Reading a Nanobody Interface, One Change at a Time

The target is a response regulatory domain-containing protein from unclassified Betaproteobacteria, and the sequence shown may be one domain of it. The binder is a nanobody, numbered sequentially along its chain. Structures and outcomes here are all computed, not measured: they are what a structure prediction model expects, and real binding may differ.

Target sequence: MATNILVVDDNPDLGLTLKLALELEGYAAEIATTGTEALARQRQNPAHVVITDIFMPDSDGFELIGTVKREFPATRIIVMSGGGQKLKRDYLSSAELMGVDATLQKPFEIGDLLKVLKSF

Starting design: EVQLVESGGGLVQAGESLRLSCAASGSISSFYFVGWYRQPPGKQREGVAAIYSSGDIYYAESVKGRFAISKANAKNTVYLQMNSLRPEDTAVYYCKVIEGRDIYWGQGTQVTVSS

The predicted pose of the binder on its target:
């Protein structure tokens, strides 16, 4: 049974790129572009891994992370974030106290994501 | 534009308590994140405690059970109650907030815990 992954990002091109790359590596991947859609999908078919951006226009990424951790304690969470050069760590460090399973600074190589996934 | 001013630091003996305050120049009810970080001498800044917009509160393992973060929205102030202080808690303590997509830091307040 393939590990299923939910990718949450408001940029549909990034989501599709990640989905295709993950599928080539044998994962099942789905995309959500809002936190509301992500939570609905997660409740319907719980993913093994949720990969989410912190900042999305219609959603609070911290609220999504908190809800997934409470309702789906077995689901692994990878947080990704872009932003300004120096500020990228500051955004990710805000998520790290929640005890997420990994953080990735955009832009990242698909290989970096795959290393994290294989470490689970 | 948010300005943050920490206060309440000082020199204390091990086992004592301090309460840090972080006064914000904006409405803290709209912040996505409010948190305390610290930088021990010669070390990197590390997270201590945070309140997320979800209402969830998280602590670094090293301070769980001793520190408590809170906020008073009516006073636009974030607090860190630090009990049972240890020499290893010695650091400059900073508050951090995220409002919208912007990150704001205070200037820091020194906490020194002597044995």
């Amino acid at each position: 049974m393939a590990t299923n992954i939910l990718v949450v990002d408001d940029n549909p091109d990034l989501g599709l790129t990640l989905k295709l790359a993950l599928e080539l590596e044998g994962y099942a991947a789905e995309i959500a572009t809002t936190g509301t859609e992500a939570l609905a999908r997660q409740r319907q078919n719980p993913a093994h891994v949720v990969i989410t951006d912190i900042f999305m226009p219609d959603s609070d990424g911290f609220e999504l992370i908190g809800t997934v951790k409470r309702e789906f304690p077995a689901t692994r969470i990878i947080v990704m974030s872009g932003g300004g050069q120096k500020l990228k760590r500051d955004y990710l460090s805000s998520a790290e106290l929640m005890g997420v399973d990994a953080t990735l600074q955009k832009p990242f190589e698909i290989g970096d994501l795959l290393k994290v996934l294989k470490s689970f | 534009e948010v300005q943050l001013v920490e206060s309440g630091g000082g020199l204390v003996q091990a086992g004592e308590s301090l309460r840090l305050s972080c006064a914000a120049s904006g409405s803290i009810s709209s912040f996505y994140f409010v948190g305390w970080y610290r930088q021990p001498p010669g070390k990197q800044r590390e997270g201590v405690a945070a309140i997320y917009s979800s209402g969830d509160i998280y602590y670094a393992e090293s301070v769980k059970g001793r520190f408590a973060i809170s906020k008073a929205n009516a006073k636009n102030t974030v607090y860190l109650q630090m009990n049972s202080l240890r020499p290893e808690d010695t650091a400059v303590y900073y508050c951090k907030v995220i409002e919208g997509r912007d990150i704001y830091w205070g200037q820091g307040t020194q906490v020194t815990v002597s044995s």

In its modelled pose, the starting design sits on helices and nearby loops of the target. From CDR1, the binder's Y32 packs against the target's F62, and F33 against S94. From CDR2, Y52 covers the target's F62, S94 and M98, Y58 lies on L97 and M98, S53 hydrogen-bonds to D60, and D56 forms a salt bridge with R70. From CDR3, K96 and I103 meet the target's D90, while I98 and R101 pack on F55. Framework residues Y37 and W105 add hydrogen bonds to the target's S93 and D90. Each variant below is compared with the parent, the best design so far.

Q: What does G100K, in CDR3, do to the starting design?
A: The variant is less likely to bind, by the model, so the parent stays. G100 only grazes the target's F55. With K100 the model settles on no pose it trusts, so the contacts cannot explain the drop.

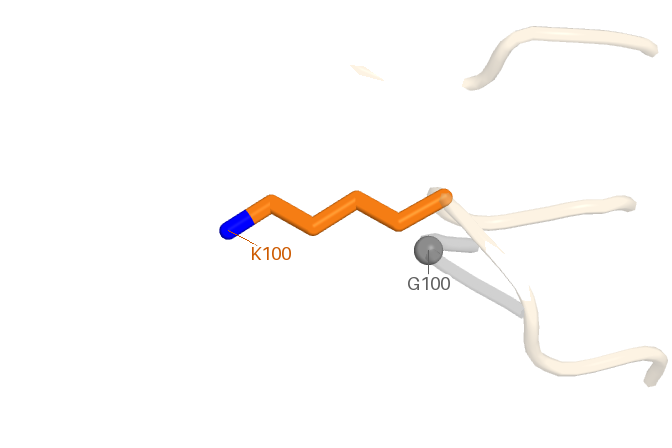
Close-up of G100K, old side chain gray and new one orange; target residues would be blue, but none is close enough to be drawn. Each close-up shows one of several predicted models, with close polar atoms joined by dashes; some don't hold up in repeat predictions, and the text doesn't count them.

Q: What happens when S53G and Y58E in CDR2 are combined with I103V in CDR3?
A: This variant is strongly disfavored by the calculation, and the parent stays. In the parent, S53 hydrogen-bonds to the target's D60, Y58 packs on L97 and M98, and I103 packs on D90 and Y91. The variant has no reliable pose. Losing the polar group at 53 or placing a charge at 58 may hurt, but the trio cannot say which change matters.

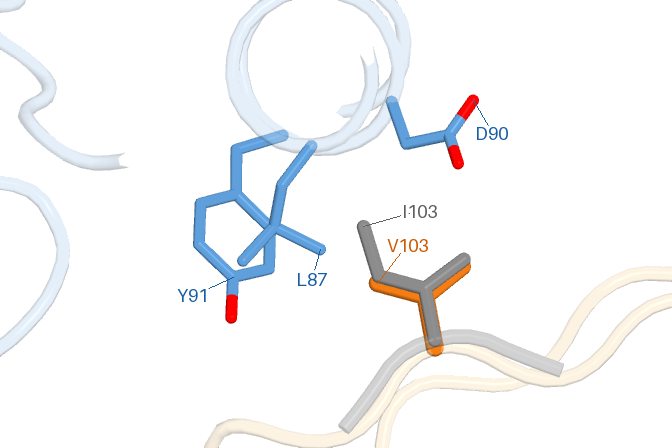
Close-up of I103V, with the target's L87, D90 and Y91.

Q: How does Y52I, in CDR2, fare?
A: It is far more likely to bind, by the model, and becomes the parent. Y52 packs on the target's F62, S94 and M98 and hydrogen-bonds to the backbone of S94. I52 keeps F62 and M98 but gives up S94, while the binder's Y37 gains a hydrogen bond to S94 and F33 now packs on F62. A plausible reason is that a greasy, non-aromatic side chain suits F62 and M98 well.

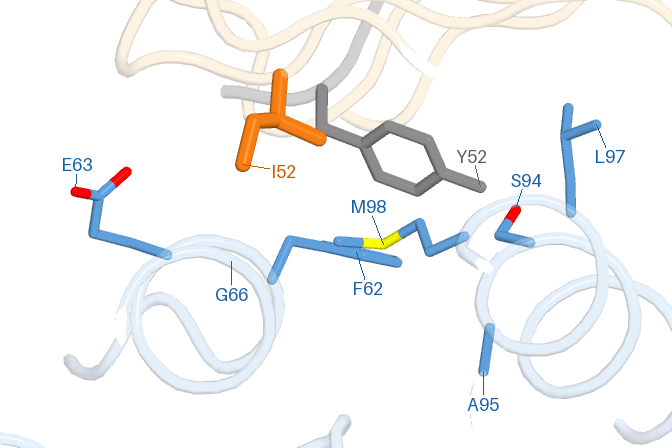
Close-up of Y52I, with the target's F62, E63, G66, S94, A95, L97 and M98.

Q: And I103V in CDR3, now on its own?
A: The calculation favors it, and V103 joins I52 in the parent. Both I103 and V103 pack on the target's L87, D90 and Y91, so the listed contacts do not explain the gain. The result does suggest that V103 was not what sank the earlier trio, although the parent then was different.

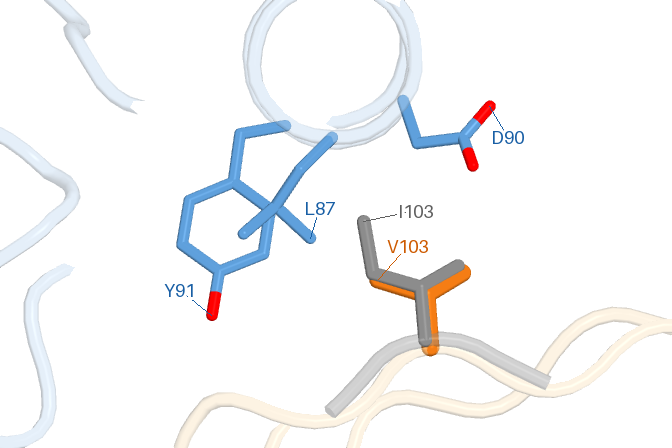
Close-up of I103V, with the target's L87, D90 and Y91.

Q: Does G100I, in CDR3, change anything?
A: Hardly: the variant is about as likely to bind as the parent, by the model, and the parent stays. G100 and I100 both lie at the edge of the interface, just brushing the target's Y91. The extra greasy bulk probably finds little to cover.

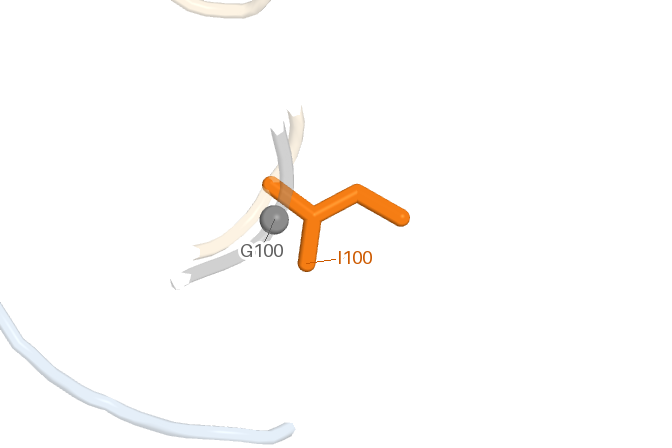
Close-up of G100I; no target residue is close enough to be drawn.

Q: What about Y59Q, at the end of CDR2?
A: The calculation neither favors nor disfavors it, so Y59 remains in the parent. Either side chain has only marginal contact with the target's L97, which probably leaves the swap from aromatic to polar with little to act on.

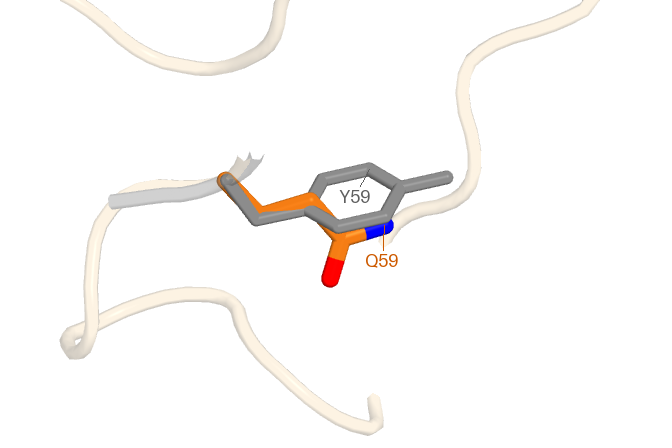
Close-up of Y59Q; no target residue is close enough to be drawn.

Q: What do Y32A and F33H in CDR1 do together with K96R in CDR3?
A: Together they are much less likely to bind, by the model, and none is kept. In the parent, Y32 packs on the target's D60 and F62, F33 on F62 and S94, and K96 hydrogen-bonds to S93, S94 and the backbone of D90. No dependable pose remains to show what replaces these contacts. Swapping two aromatic side chains for smaller or more polar ones may cost packing, but the three effects cannot be separated.

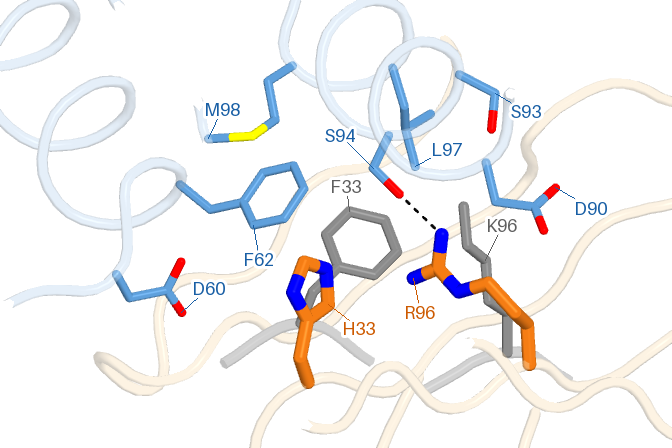
Close-up of K96R and F33H, with the target's D60, F62, D90, S93, S94, L97 and M98.

Q: How does I57T, in CDR2, compare?
A: It is favored by the calculation, and T57 enters the parent. Neither I57 nor T57 steadily touches the target. Elsewhere, the binder's F33 gains packing on the target's M98 and I52 on E63, while Y37 loses its hydrogen bonds to S93 and S94. With gains and losses mixed, the contacts leave the cause open.

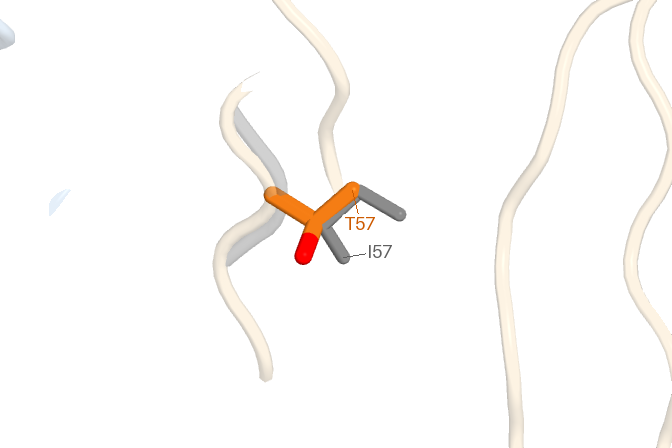
Close-up of I57T; no target residue is close enough to be drawn.

Q: Does reversing a charge with E99K, in CDR3, matter?
A: Not noticeably: by the model, the variant is as likely to bind as the parent, which keeps E99. Neither side chain has a steady contact with the target, so the charge probably has no close partner there.

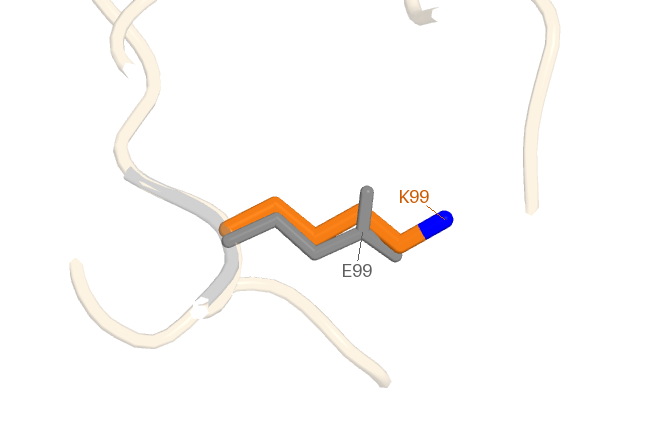
Close-up of E99K; no target residue is close enough to be drawn.

Q: What follows from Y32S in CDR1, S53R in CDR2 and G100K in CDR3, made together?
A: The trio is more likely to bind, by the model, and all three changes enter the parent. S32 keeps only slight contact with the target's D60 and F62, where Y32 packed. S53 hydrogen-bonds to D60 and E63; R53 forms a salt bridge with D60 and still packs on E63. K100 only skims F55, as G100 does. The new pairing of opposite charges at R53 may help, but no single change can claim the gain.

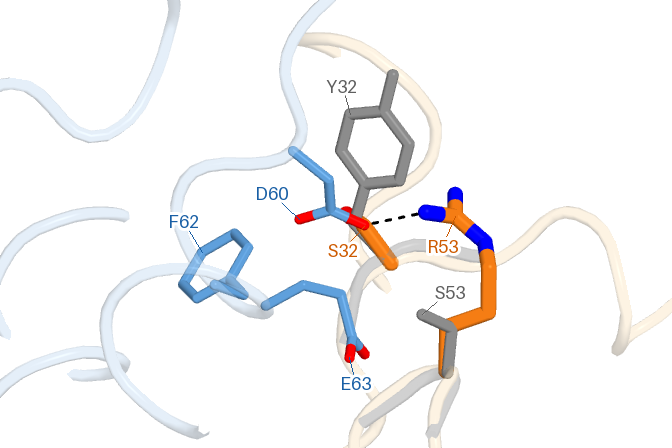
Close-up of S53R and Y32S, with the target's D60, F62 and E63.

Q: Is there room for A50V, in CDR2?
A: The variant is disfavored by the calculation, and A50 stays. Both side chains pack on the target's L97, but with V50 the binder's F33 loses the target's M98 and Y37 loses its hydrogen bond to the backbone of S93. The larger side chain may disturb its neighbors.

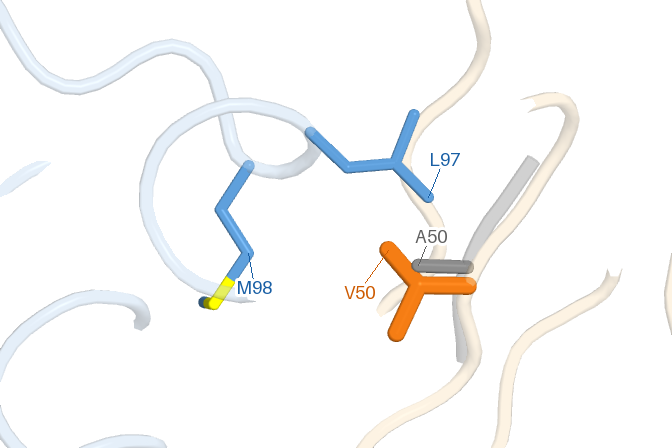
Close-up of A50V, with the target's L97 and M98.

Q: What do R53K and Y58R in CDR2 do alongside R101L in CDR3?
A: They make the variant far less likely to bind, by the model, and the parent is unchanged. K53 loses the salt bridge with the target's D60, though it still packs on E63. R58 places its positive charge near the target's K69, which is also positive. L101 keeps packing on F55 and adds P57. The lost salt bridge and the like charges may both contribute, but this trio does not divide the blame.

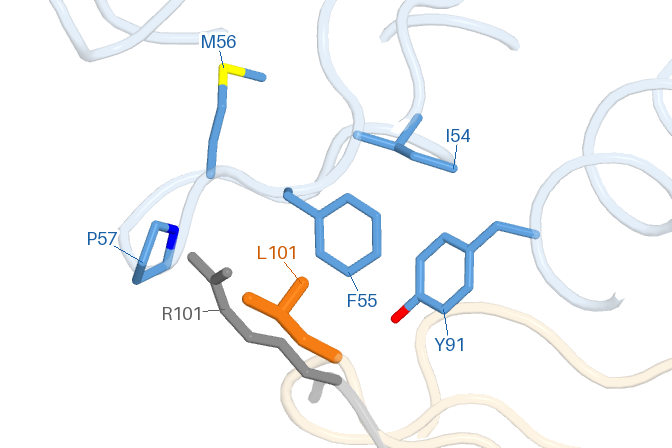
Close-up of R101L, with the target's I54, F55, M56, P57 and Y91.

Q: What does Y58R do alone?
A: It is less likely to bind, by the model, so Y58 stays. Y58 packs on the target's K69 and M98; R58 keeps M98 and hydrogen-bonds to its backbone, but no longer packs on K69. A charged side chain is probably a poor stand-in for the aromatic ring here. The preceding trio fell further, so R53K, R101L or both may have added to its loss.

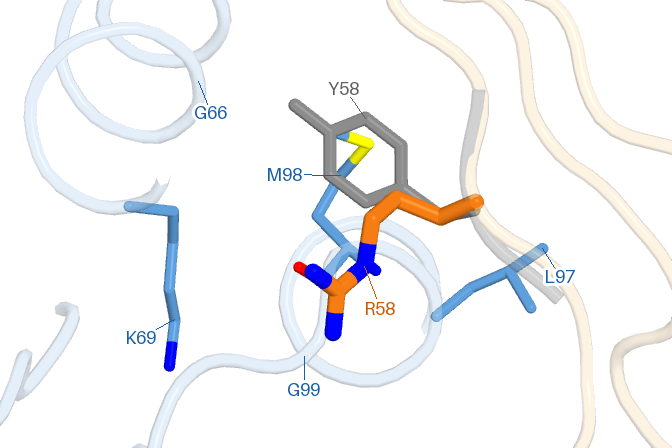
Close-up of Y58R, with the target's G66, K69, L97, M98 and G99.

Q: How much rests on D56, tested by D56G in CDR2?
A: Little, it seems: the calculation rates the variant level with the parent, which keeps D56. D56 forms a salt bridge with the target's R70, and G56 has no steady contact. That ion pair may therefore add little to the predicted binding.

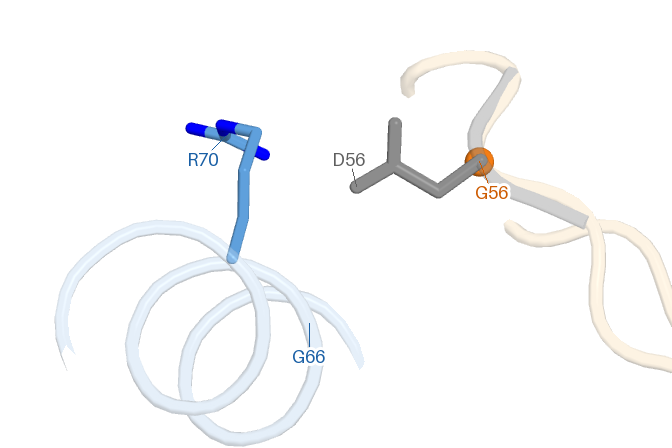
Close-up of D56G, with the target's G66 and R70.

Q: Can S32R, in CDR1, make more of its position?
A: It makes more contacts, yet is no more and no less likely to bind, by the model, so S32 stays. S32 scarcely meets the target's D60 and F62. R32 packs on both and hydrogen-bonds to the backbone of M56, P57 and S59. The contacts do not explain why so many additions bring no predicted gain.

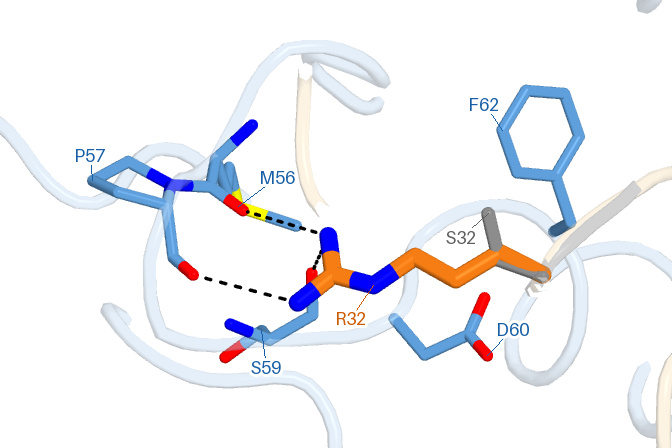
Close-up of S32R, with the target's M56, P57, S59, D60 and F62.

Q: And V34I, in CDR1?
A: The calculation sees no real difference, and the parent keeps V34. Neither side chain steadily touches the target, and both are greasy and similar in size, which fits the flat result.

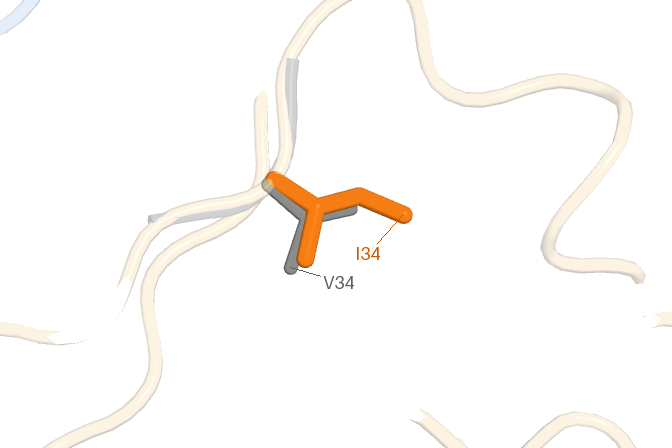
Close-up of V34I; no target residue is close enough to be drawn.

The last parent is the overall best. It carries Y32S, Y52I, S53R, I57T, G100K and I103V, and is far more likely to bind than the starting design, by the model.

Final design: EVQLVESGGGLVQAGESLRLSCAASGSISSFSFVGWYRQPPGKQREGVAAIIRSGDTYYAESVKGRFAISKANAKNTVYLQMNSLRPEDTAVYYCKVIEKRDVYWGQGTQVTVSS

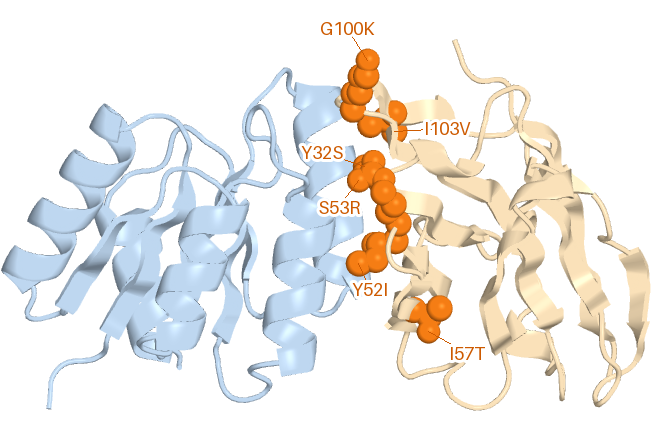
The whole final complex, target pale blue and binder pale orange, with side chains that differ from the start as orange spheres.

What does this target want from a binder? The predictions favor a greasy, non-aromatic side chain at 52, against the target's F62 and M98, and V at 103, beside L87, D90 and Y91. They favor keeping Y58 aromatic: R58 is disfavored alone, and E58 appears only in a losing trio. They also favor keeping position 50 small, as A50 beside L97.

Other lessons are less certain. R53, facing the target's D60 and E63, arrived in a favored trio, while G53 and K53 appear only in disfavored ones. F33 and K96 sit at the heart of the modelled interface, against F62, S94 and M98 and against D90, S93 and S94, but were changed only together. They are sensible to keep, not proven essential. Y37 and W105 also make contacts but were never tested.

T57 is favored without touching the target. Positions 34, 59 and 99 tolerate the changes tried, and D56 seems dispensable despite its salt bridge. Position 32 accepts S or R. Position 100 depends on context: K100 is disfavored alone in the starting design but present in the favored trio. Above all, the predictions advise against putting a charge in place of Y58, crowding A50, or counting contacts as if each one guaranteed a gain.